# Designing a minibinder against a Pseudomonas TniQ family protein

The target is a TniQ family protein from Pseudomonas.

Target sequence: MLLQIQPDESLISFVIRTIHINQYSPELSLLDDLSPRSSFDTKQLRKIAGLTGWGGCYGFNRLVHNHTMLAAKHVIKVDQDISYSGPLYASKASRLDMLSSAYCPDCVREDLESQGFSYWRRYTYPKVTVCHKHNTVLLERCHFCERPFSYKGHSLDVMWRGCKGRQLCEAPSTPNLDALALRRVAADRKLTQ

Starting binder: SDYLRRVLSMTDPELFELGKRQLREAPLGQQTPEQRERTQATQRELTRRYFSRDRHDLARRAA

Predicted starting complex, target first:
Amino acid sequence: MLLQIQPDESLISFVIRTIHINQYSPELSLLDDLSPRSSFDTKQLRKIAGLTGWGGCYGFNRLVHNHTMLAAKHVIKVDQDISYSGPLYASKASRLDMLSSAYCPDCVREDLESQGFSYWRRYTYPKVTVCHKHNTVLLERCHFCERPFSYKGHSLDVMWRGCKGRQLCEAPSTPNLDALALRRVAADRKLTQ
Amino acid sequence: SDYLRRVLSMTDPELFELGKRQLREAPLGQQTPEQRERTQATQRELTRRYFSRDRHDLARRAA
């Protein structure tokens, strides 16, 4: 079953949810090629875009623009044309970093209240350290075990599985005091909206 | 809502079949706002069930 990708959802978050949901009905050998990873090539991105219900260059460009870390680098000059038509935003030889390794506890709480689950959001280049919505410091380490959210550290399925019997929504938020960091994330969003 | 109550009452296989039927009716990128809301409610409940602590443990062992 193809899932609905969420607003600002990182590509890896979408892949993990899709793989896990389809274990109840393993009719989909096409998901065997999709594994959690820190980066995907263009062929893998085209396959994932097709799974979201949008094919061709349109689906690829839409996925790259909304759900990868490279949106600001690759789409600034075409941002005024949000039709996603035209040539691919990234070269076929490029690999794109898809891993989000940070989250905002307030975003997670809002998601749980509004829809009953949360997910990892993508953050664009340069590195984003602040939640633009809540002006809170993004957590790069688990509050409960202090392990980093990374391939070698804390598995990203911790968003749903929890850690030490605690859910990520239970972590306290820390107000951001770095006005430059907030201006940077606001500028990045303005360029990609 | 009555739709959410119906979704919550379904078994896992029934809810999964409903989710597949919703996608056959309209691809995710071409759904109306109402179709999108119903599809999201179905997929949200499946996601909640799968990633509950009990079901996540079962899914991890199966992988």
């Amino acid at each position: 079953m193809l899932l609905q990708i969420q607003p600002d959802e990182s590509l890896i978050s979408f892949v993990i949810r899709t793989i896990h949901i389809n274990q109840y009905s393993p009719e989909l050998s096409l998901l065997d090629d999709l594994s959690p990873r820190s980066s995907f090539d263009t062929k893998q991105l085209r396959k994932i875009a097709g799974l979201t219900g949008w094919g061709g260059c349109y689906g690829f460009n839409r996925l790259v623009h909304n759900h990868t870390m490279l949106a600001a680098k690759h789409v600034i000059k075409v941002d005024q044309d949000i039709s996603y038509s035209g040539p691919l935003y990234a070269s076929k030889a490029s690999r794109l970093d898809m891993l989000s390794s940070a989250y905002c506890p307030d975003c997670v709480r809002e998601d749980l209240e509004s829809q009953g689950f949360s997910y990892w959001r993508r953050y664009t280049y340069p590195k984003v350290t602040v939640c633009h919505k809540h002006n809170t410091v993004l957590l790069e380490r688990c509050h409960f075990c202090e392990r980093p959210f990374s391939y070698k550290g804390h598995s990203l399925d911790v968003m749903w599985r929890g850690c030490k019997g605690r859910q990520l929504c239970e972590a306290p938020s820390t107000p951001n005091l770095d006005a430059l960091a907030l201006r940077r994330v606001a500028a990045d969003r303005k360029l990609t909206q | 809502s009555d739709y959410l109550r119906r979704v919550l009452s379904m078994t896992d296989p029934e809810l999964f079949e409903l989710g597949k039927r919703q996608l056959r009716e309209a691809p995710l990128g071409q759904q109306t706002p109402e179709q999108r809301e119903r599809t999201q409610a179905t997929q949200r409940e499946l996601t909640r069930r799968y990633f509950s602590r009990d079901r996540h443990d079962l899914a991890r062992r199966a992988a």

All structures here are predicted, and every statement about binding comes from a computed assessment of the modelled interface, not from a measurement.

## Helix 3 and the target's N-terminal region

What happens when the binder takes Q43L and A62V together? Q43, in helix 3, hydrogen-bonds to the backbone of target L2 and Q4 and rests against L3, while A62 has no stable contact. Predicted affinity decreases, and the mutant cannot be placed reliably on the target. Leucine cannot make glutamine's hydrogen bonds, a likely cost, though A62V may contribute.

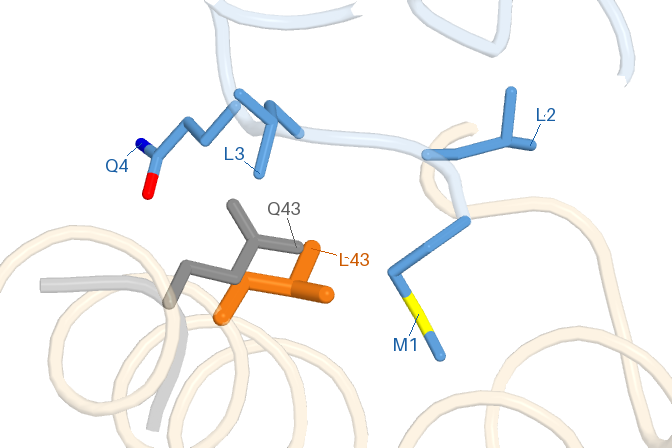
Q43L beside target M1, L2, L3 and Q4, with the old side chain gray, the new one orange and target residues blue. In every panel, a dashed line is a polar contact in that particular model; the discussion ignores those that don't recur across predictions.

How does the starting binder respond to F16W, Y50P and F51Y? F16, in helix 2, touches target M1, I21 and S25. In helix 3, Y50 contacts H20, I21 and Y24 and bonds to the H20 backbone, while F51 meets R17, H20 and W160. The mutant is predicted to bind more weakly, with no dependable pose. Proline tends to break helices, making Y50P a suspect, but the swaps are not separated.

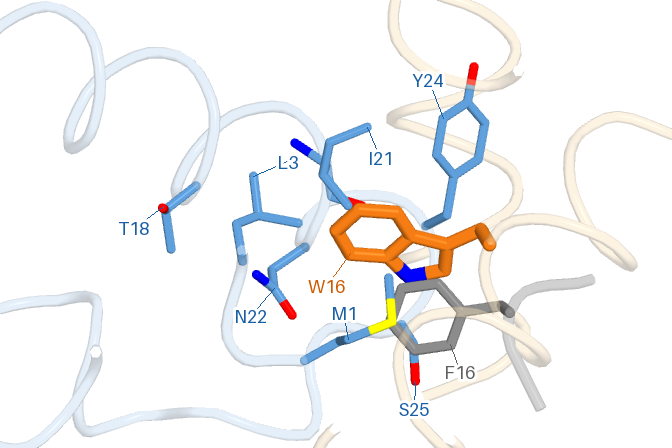
F16W, overlaid on the earlier design's pose, with target M1, L3, T18, I21, N22, Y24 and S25.

What does Q43L do alone, replacing the glutamine that bonds to target L2 and Q4? Predicted binding is weaker, and the pose is again uncertain, so A62V is not needed for a loss. Exposed target backbone probably calls for a polar partner here.

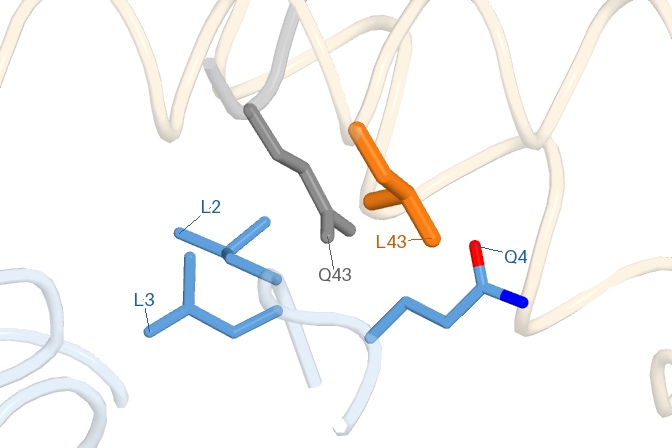
Q43L with target L2, L3 and Q4.

Does R53S matter, given that R53 in the binder's helix 3 has no steady partner on the target? Predicted affinity decreases, and no reliable pose emerges. The contacts do not explain why, although serine generally supports a helix less well than arginine.

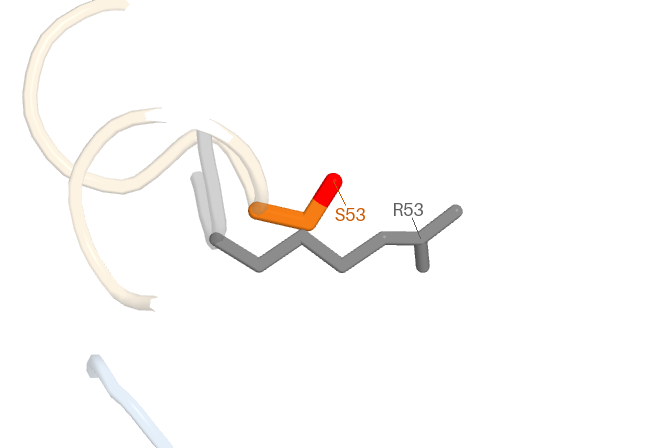
R53S, with no target residue close enough to draw.

And what of R61L, near the end of the same helix, where the arginine also lacks a stable target contact? This mutant is predicted to bind more weakly, and its placement is uncertain. The contacts offer no reason.

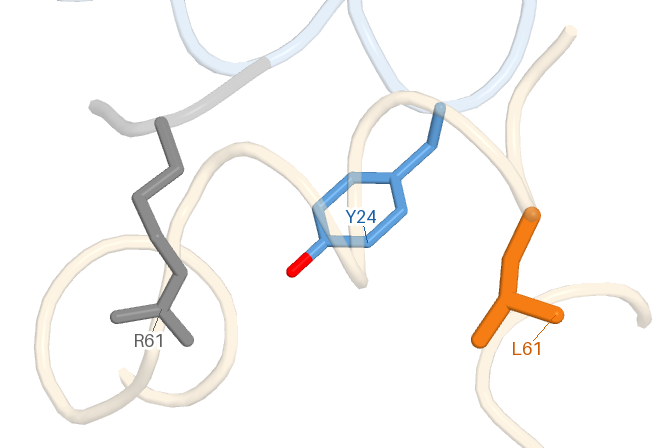
R61L, overlaid on the earlier design's pose, with target Y24.

## Around target M1, H20 and W160

What follows from combining F16W, L23Q and F51Y in the starting binder? F16 lies against target M1, I21 and S25, its helix 2 neighbor L23 against M1 and L2, and F51 against R17, H20 and W160. Predicted affinity increases greatly, and this becomes the best design so far.

W16 keeps the old contacts and adds target N22. Binder Q23 still touches M1 and L2 but also hydrogen-bonds to the L2 backbone. Y51 bonds to H20 and lies against F117 and W160, while binder D54 gains a salt bridge with target R161. Adding polar bonds while keeping nonpolar contact plausibly helps, though no one swap can take the credit. The aromatic swaps are evidently tolerated in this combination, which adds to the suspicion of Y50P.

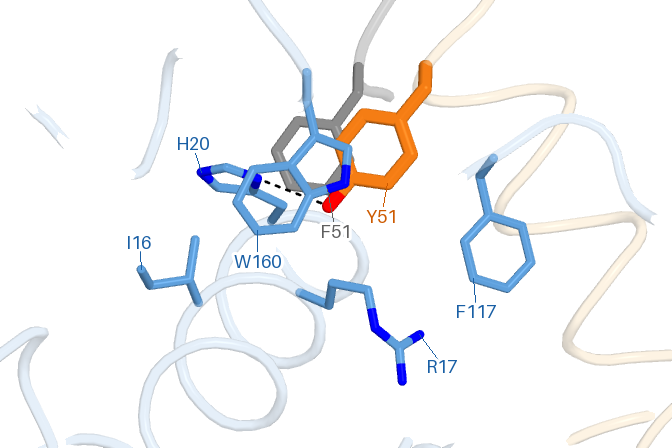
F51Y with target I16, R17, H20, F117 and W160.

How does this new design fare with Y50T? Its Y50 touches target H20 and I21 and hydrogen-bonds to the target's own Q23. Predicted binding is weaker. T50 reaches only H20. Binder D54 gives up its salt bridge and bonds to H20, while Y51 loses its bond to that histidine. Threonine branches close to the backbone and may fit this helical position awkwardly.

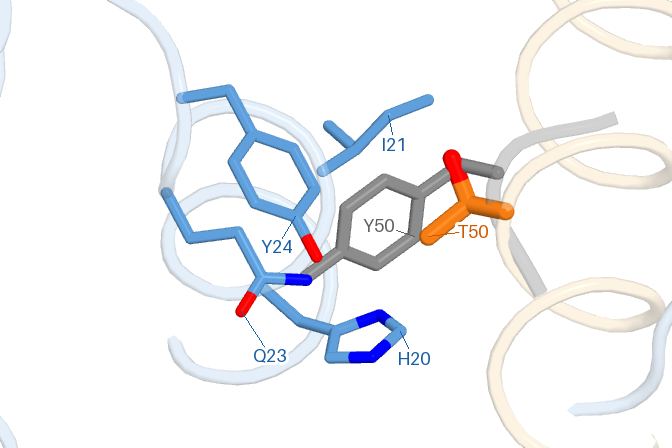
Y50T with target H20, I21, Q23 and Y24.

What if the binder takes Y51I and D54N instead? Y51 bonds to target H20 and touches F117 and W160, and D54 pairs with R161. The mutant is predicted to bind more weakly. I51 retains F117 and W160 but loses H20, and N54 has no steady contact. Losing the hydroxyl, the ring or the negative charge could each be responsible.

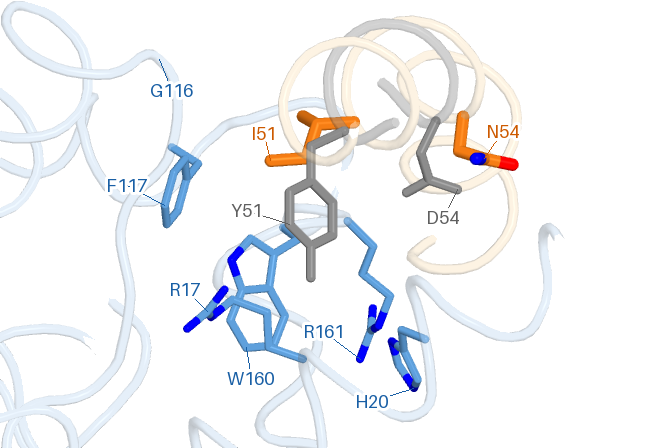
Y51I and D54N with target R17, H20, G116, F117, W160 and R161.

## The binder's loop and the end of helix 3

What is the effect of L28V, in the binder loop where leucine rests against target L2 and Q4? Predicted affinity decreases. V28 touches target T52 and G53 instead, suggesting that leucine's extra length is needed to reach the target's N-terminal segment.

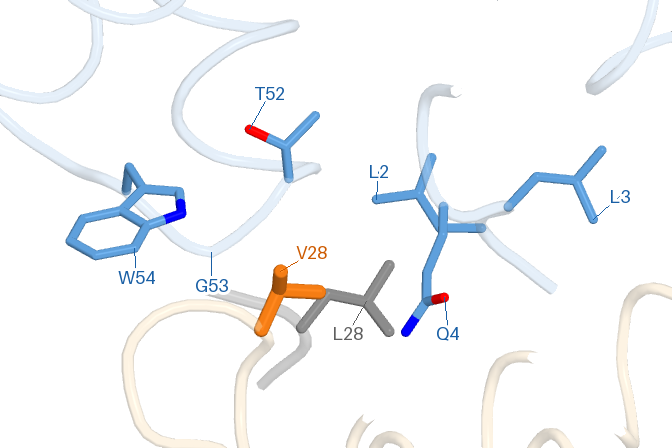
L28V with target L2, L3, Q4, T52, G53 and W54.

How do L28T, Y51M and L58E act together? Binder L28 contacts target L2 and Q4, Y51 engages H20, F117 and W160, and L58 in helix 3 lies along R161. Predicted binding is much weaker, with no trustworthy pose. Threonine is short like valine, and methionine lacks tyrosine's ring and hydroxyl, so several losses may combine. Glutamate might pair with R161, but its own effect cannot be read here.

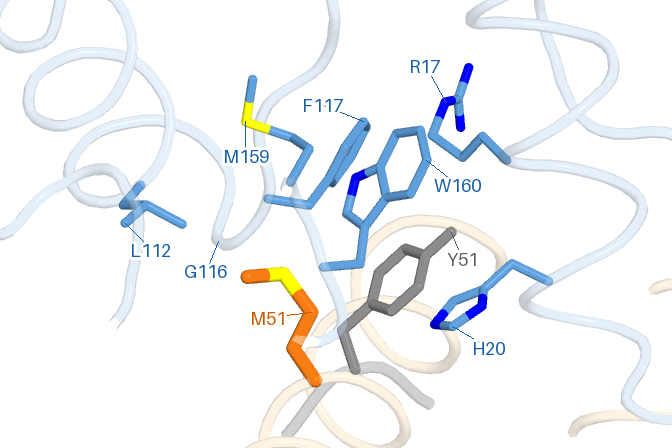
Y51M with target R17, H20, L112, G116, F117, M159 and W160.

What about L58V alone, shortening the binder side chain that touches target R161? Predicted affinity is about the same, and leucine stays. V58 still reaches R161, and binder D54 also settles against that arginine. Either nonpolar side chain seems sufficient.

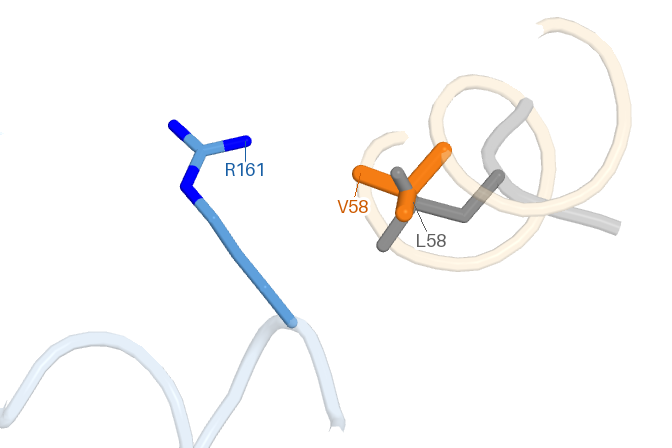
L58V with target R161.

## Helix 3 near target Q6, F117 and R161

What comes of R44Y with D57G? Binder R44 hydrogen-bonds to target Q115 and touches F117, whereas D57, further along helix 3, has no stable contact. The mutant is predicted to bind more tightly and becomes the best design so far.

Y44 lies against target Q6, Q115 and F117 and hydrogen-bonds to Q6, while G57 remains without a partner. Binder Q31 and Q40 gain bonds to target Q4 and Q6, respectively. Y51 picks up D157 but leaves F117, and binder Q23 and R48 lose touch with M1 and G116. Tyrosine's ring and hydroxyl seem suited to this mixed aromatic and polar patch, although D57G may share the credit.

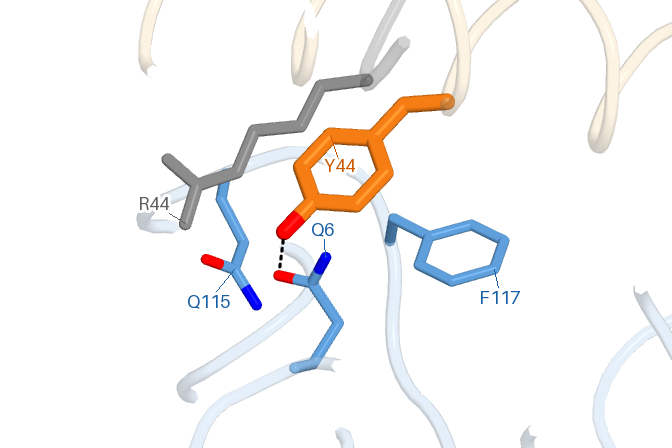
R44Y with target Q6, Q115 and F117.

What does R61L do in this background, where binder R61 still has no steady contact? Predicted binding is essentially unchanged, and the swap is not kept. L61 finds no partner either, though binder A62 now touches target S25. The same swap lowers predicted affinity in the starting binder, so its effect appears to depend on the surrounding design.

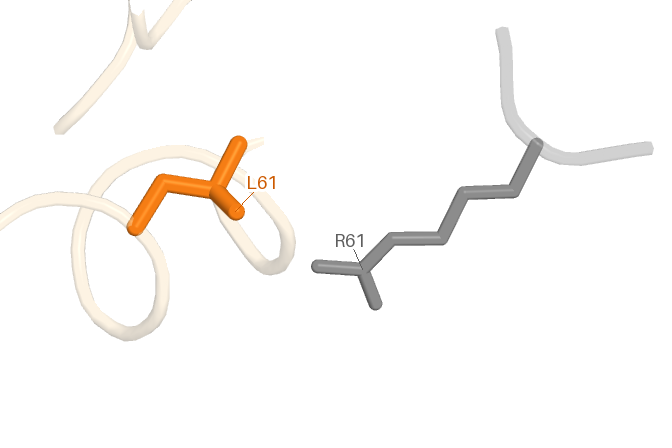
R61L, with the old binder overlaid on the new pose and no target residue close enough to draw.

## Along target L2, Q4 and Q6

What happens when the binder's glutamines change through Q23K, Q31M and Q40R? Q23 touches target L2 and bonds to its backbone, Q31 in the loop bonds to Q4, and Q40 in helix 3 bonds to Q6. Predicted affinity decreases sharply, and the mutant has no reliable placement. Replacing neutral amides with positive or nonpolar groups may disrupt bonding along this segment, but the blame cannot be divided.

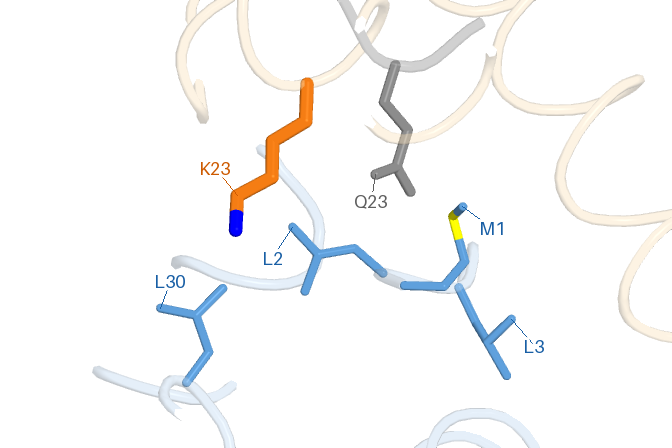
Q23K with target M1, L2, L3 and L30.

How does the binder respond to Q31Y, R36K and Y51L? Q31 bonds to target Q4, which R36 in helix 3 only grazes. Y51 bonds to H20 and also contacts R17, D157, W160 and R161. The mutant is predicted to bind far more weakly.

The pose shifts, leaving Y31 and K36 without stable contacts and L51 against target I21, F117 and W160. Binder L28 and T39 lose Q4, and Q40 loses its bond to Q6. Every mutant that replaces Y51 with a nonaromatic residue has weaker predicted binding, which suggests the ring matters, although each carries other swaps.

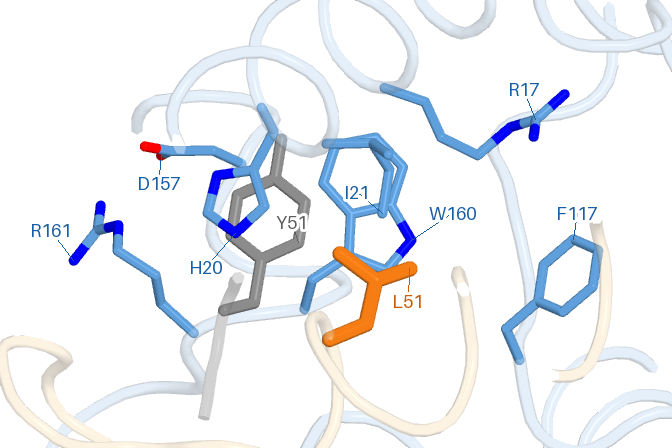
Y51L with target R17, H20, I21, F117, D157, W160 and R161.

## Around target I21 and Y24

What is the result of W16H with Y44L? Binder W16 covers target M1, I21 and S25, and Y44 spans Q6, Q115 and F117, bonding to Q6. Predicted binding is much weaker.

H16 touches only target Y24, and L44 just brushes F117. Binder Q31 and T39 lose Q4 and Q40 loses Q6, while binder Q23 regains M1 and R53 bonds to Y24. The smaller side chains probably leave both patches poorly covered, though their separate costs are unknown.

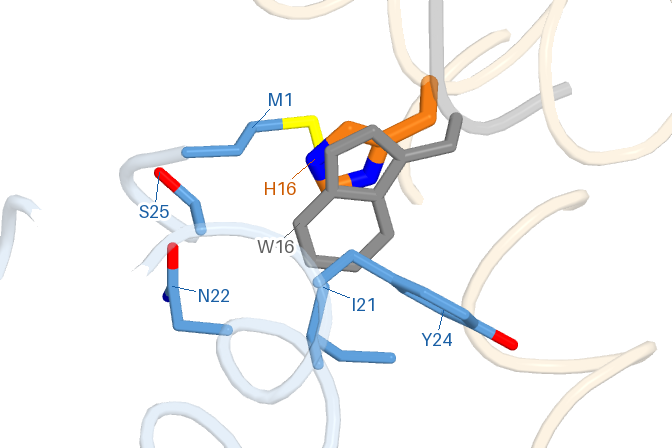
W16H with target M1, I21, N22, Y24 and S25.

And what does Y50S do, replacing the binder tyrosine that touches target H20 and bonds to target Q23? Predicted affinity increases, and the swap is kept.

S50 rests against target Y24. Binder W16 now also reaches Y24 and P26 and hydrogen-bonds to the Y24 backbone. The bonds from binder Q31 and Q40 disappear, as does the contact between binder L46 and target M1, so these appear dispensable. A small side chain may give Y24 room to settle against the binder. Serine lacks threonine's branch, which could explain their opposite outcomes, but they are tried in different backgrounds.

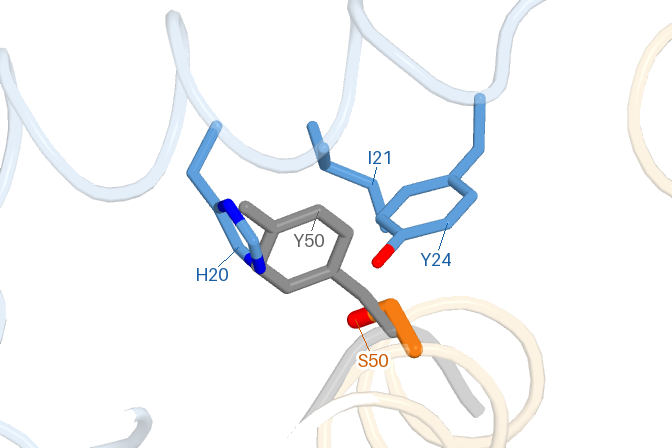
Y50S, with the old binder overlaid on the new pose, beside target H20, I21 and Y24.

## What the target wants from a binder

The best design overall carries F16W, L23Q, R44Y, Y50S, F51Y and D57G. It has a confidently modelled interface and is predicted to bind far more tightly than the starting binder.

Final binder: SDYLRRVLSMTDPELWELGKRQQREAPLGQQTPEQRERTQATQYELTRRSYSRDRHGLARRAA

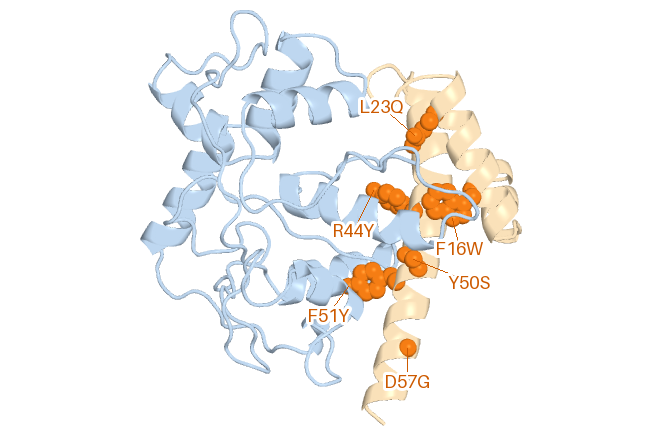
The final complex, with the target pale blue, the binder pale orange and side chains that differ from the start shown as orange spheres.

The predictions favor large aromatics at three binder positions: W16 over target M1 and the stretch from I21 to P26, Y44 across Q6, Q115 and F117, and Y51 against F117 and W160. The evidence for each comes from combined swaps.

Along the target's N-terminal segment, they favor glutamines at binder positions 23 and 43 to bond with the backbone, and leucine at 28 to reach L2 and Q4. Single swaps support Q43 and L28. Beside target Y24, a small serine at binder position 50 is favored. Binder D54 ends up bonding to target H20 and Y24, K20 keeps its starting salt bridge with target E27, and position 58 accepts leucine or valine against R161.

The predictions argue against leucine at binder position 43, shorter side chains at 28, threonine or probably proline at 50, and nonaromatic residues at 51. They also discourage shrinking W16 and Y44 together or replacing the glutamines at 23, 31 and 40 all at once. Even residues with no steady target contact call for care, as R53S in the starting binder shows.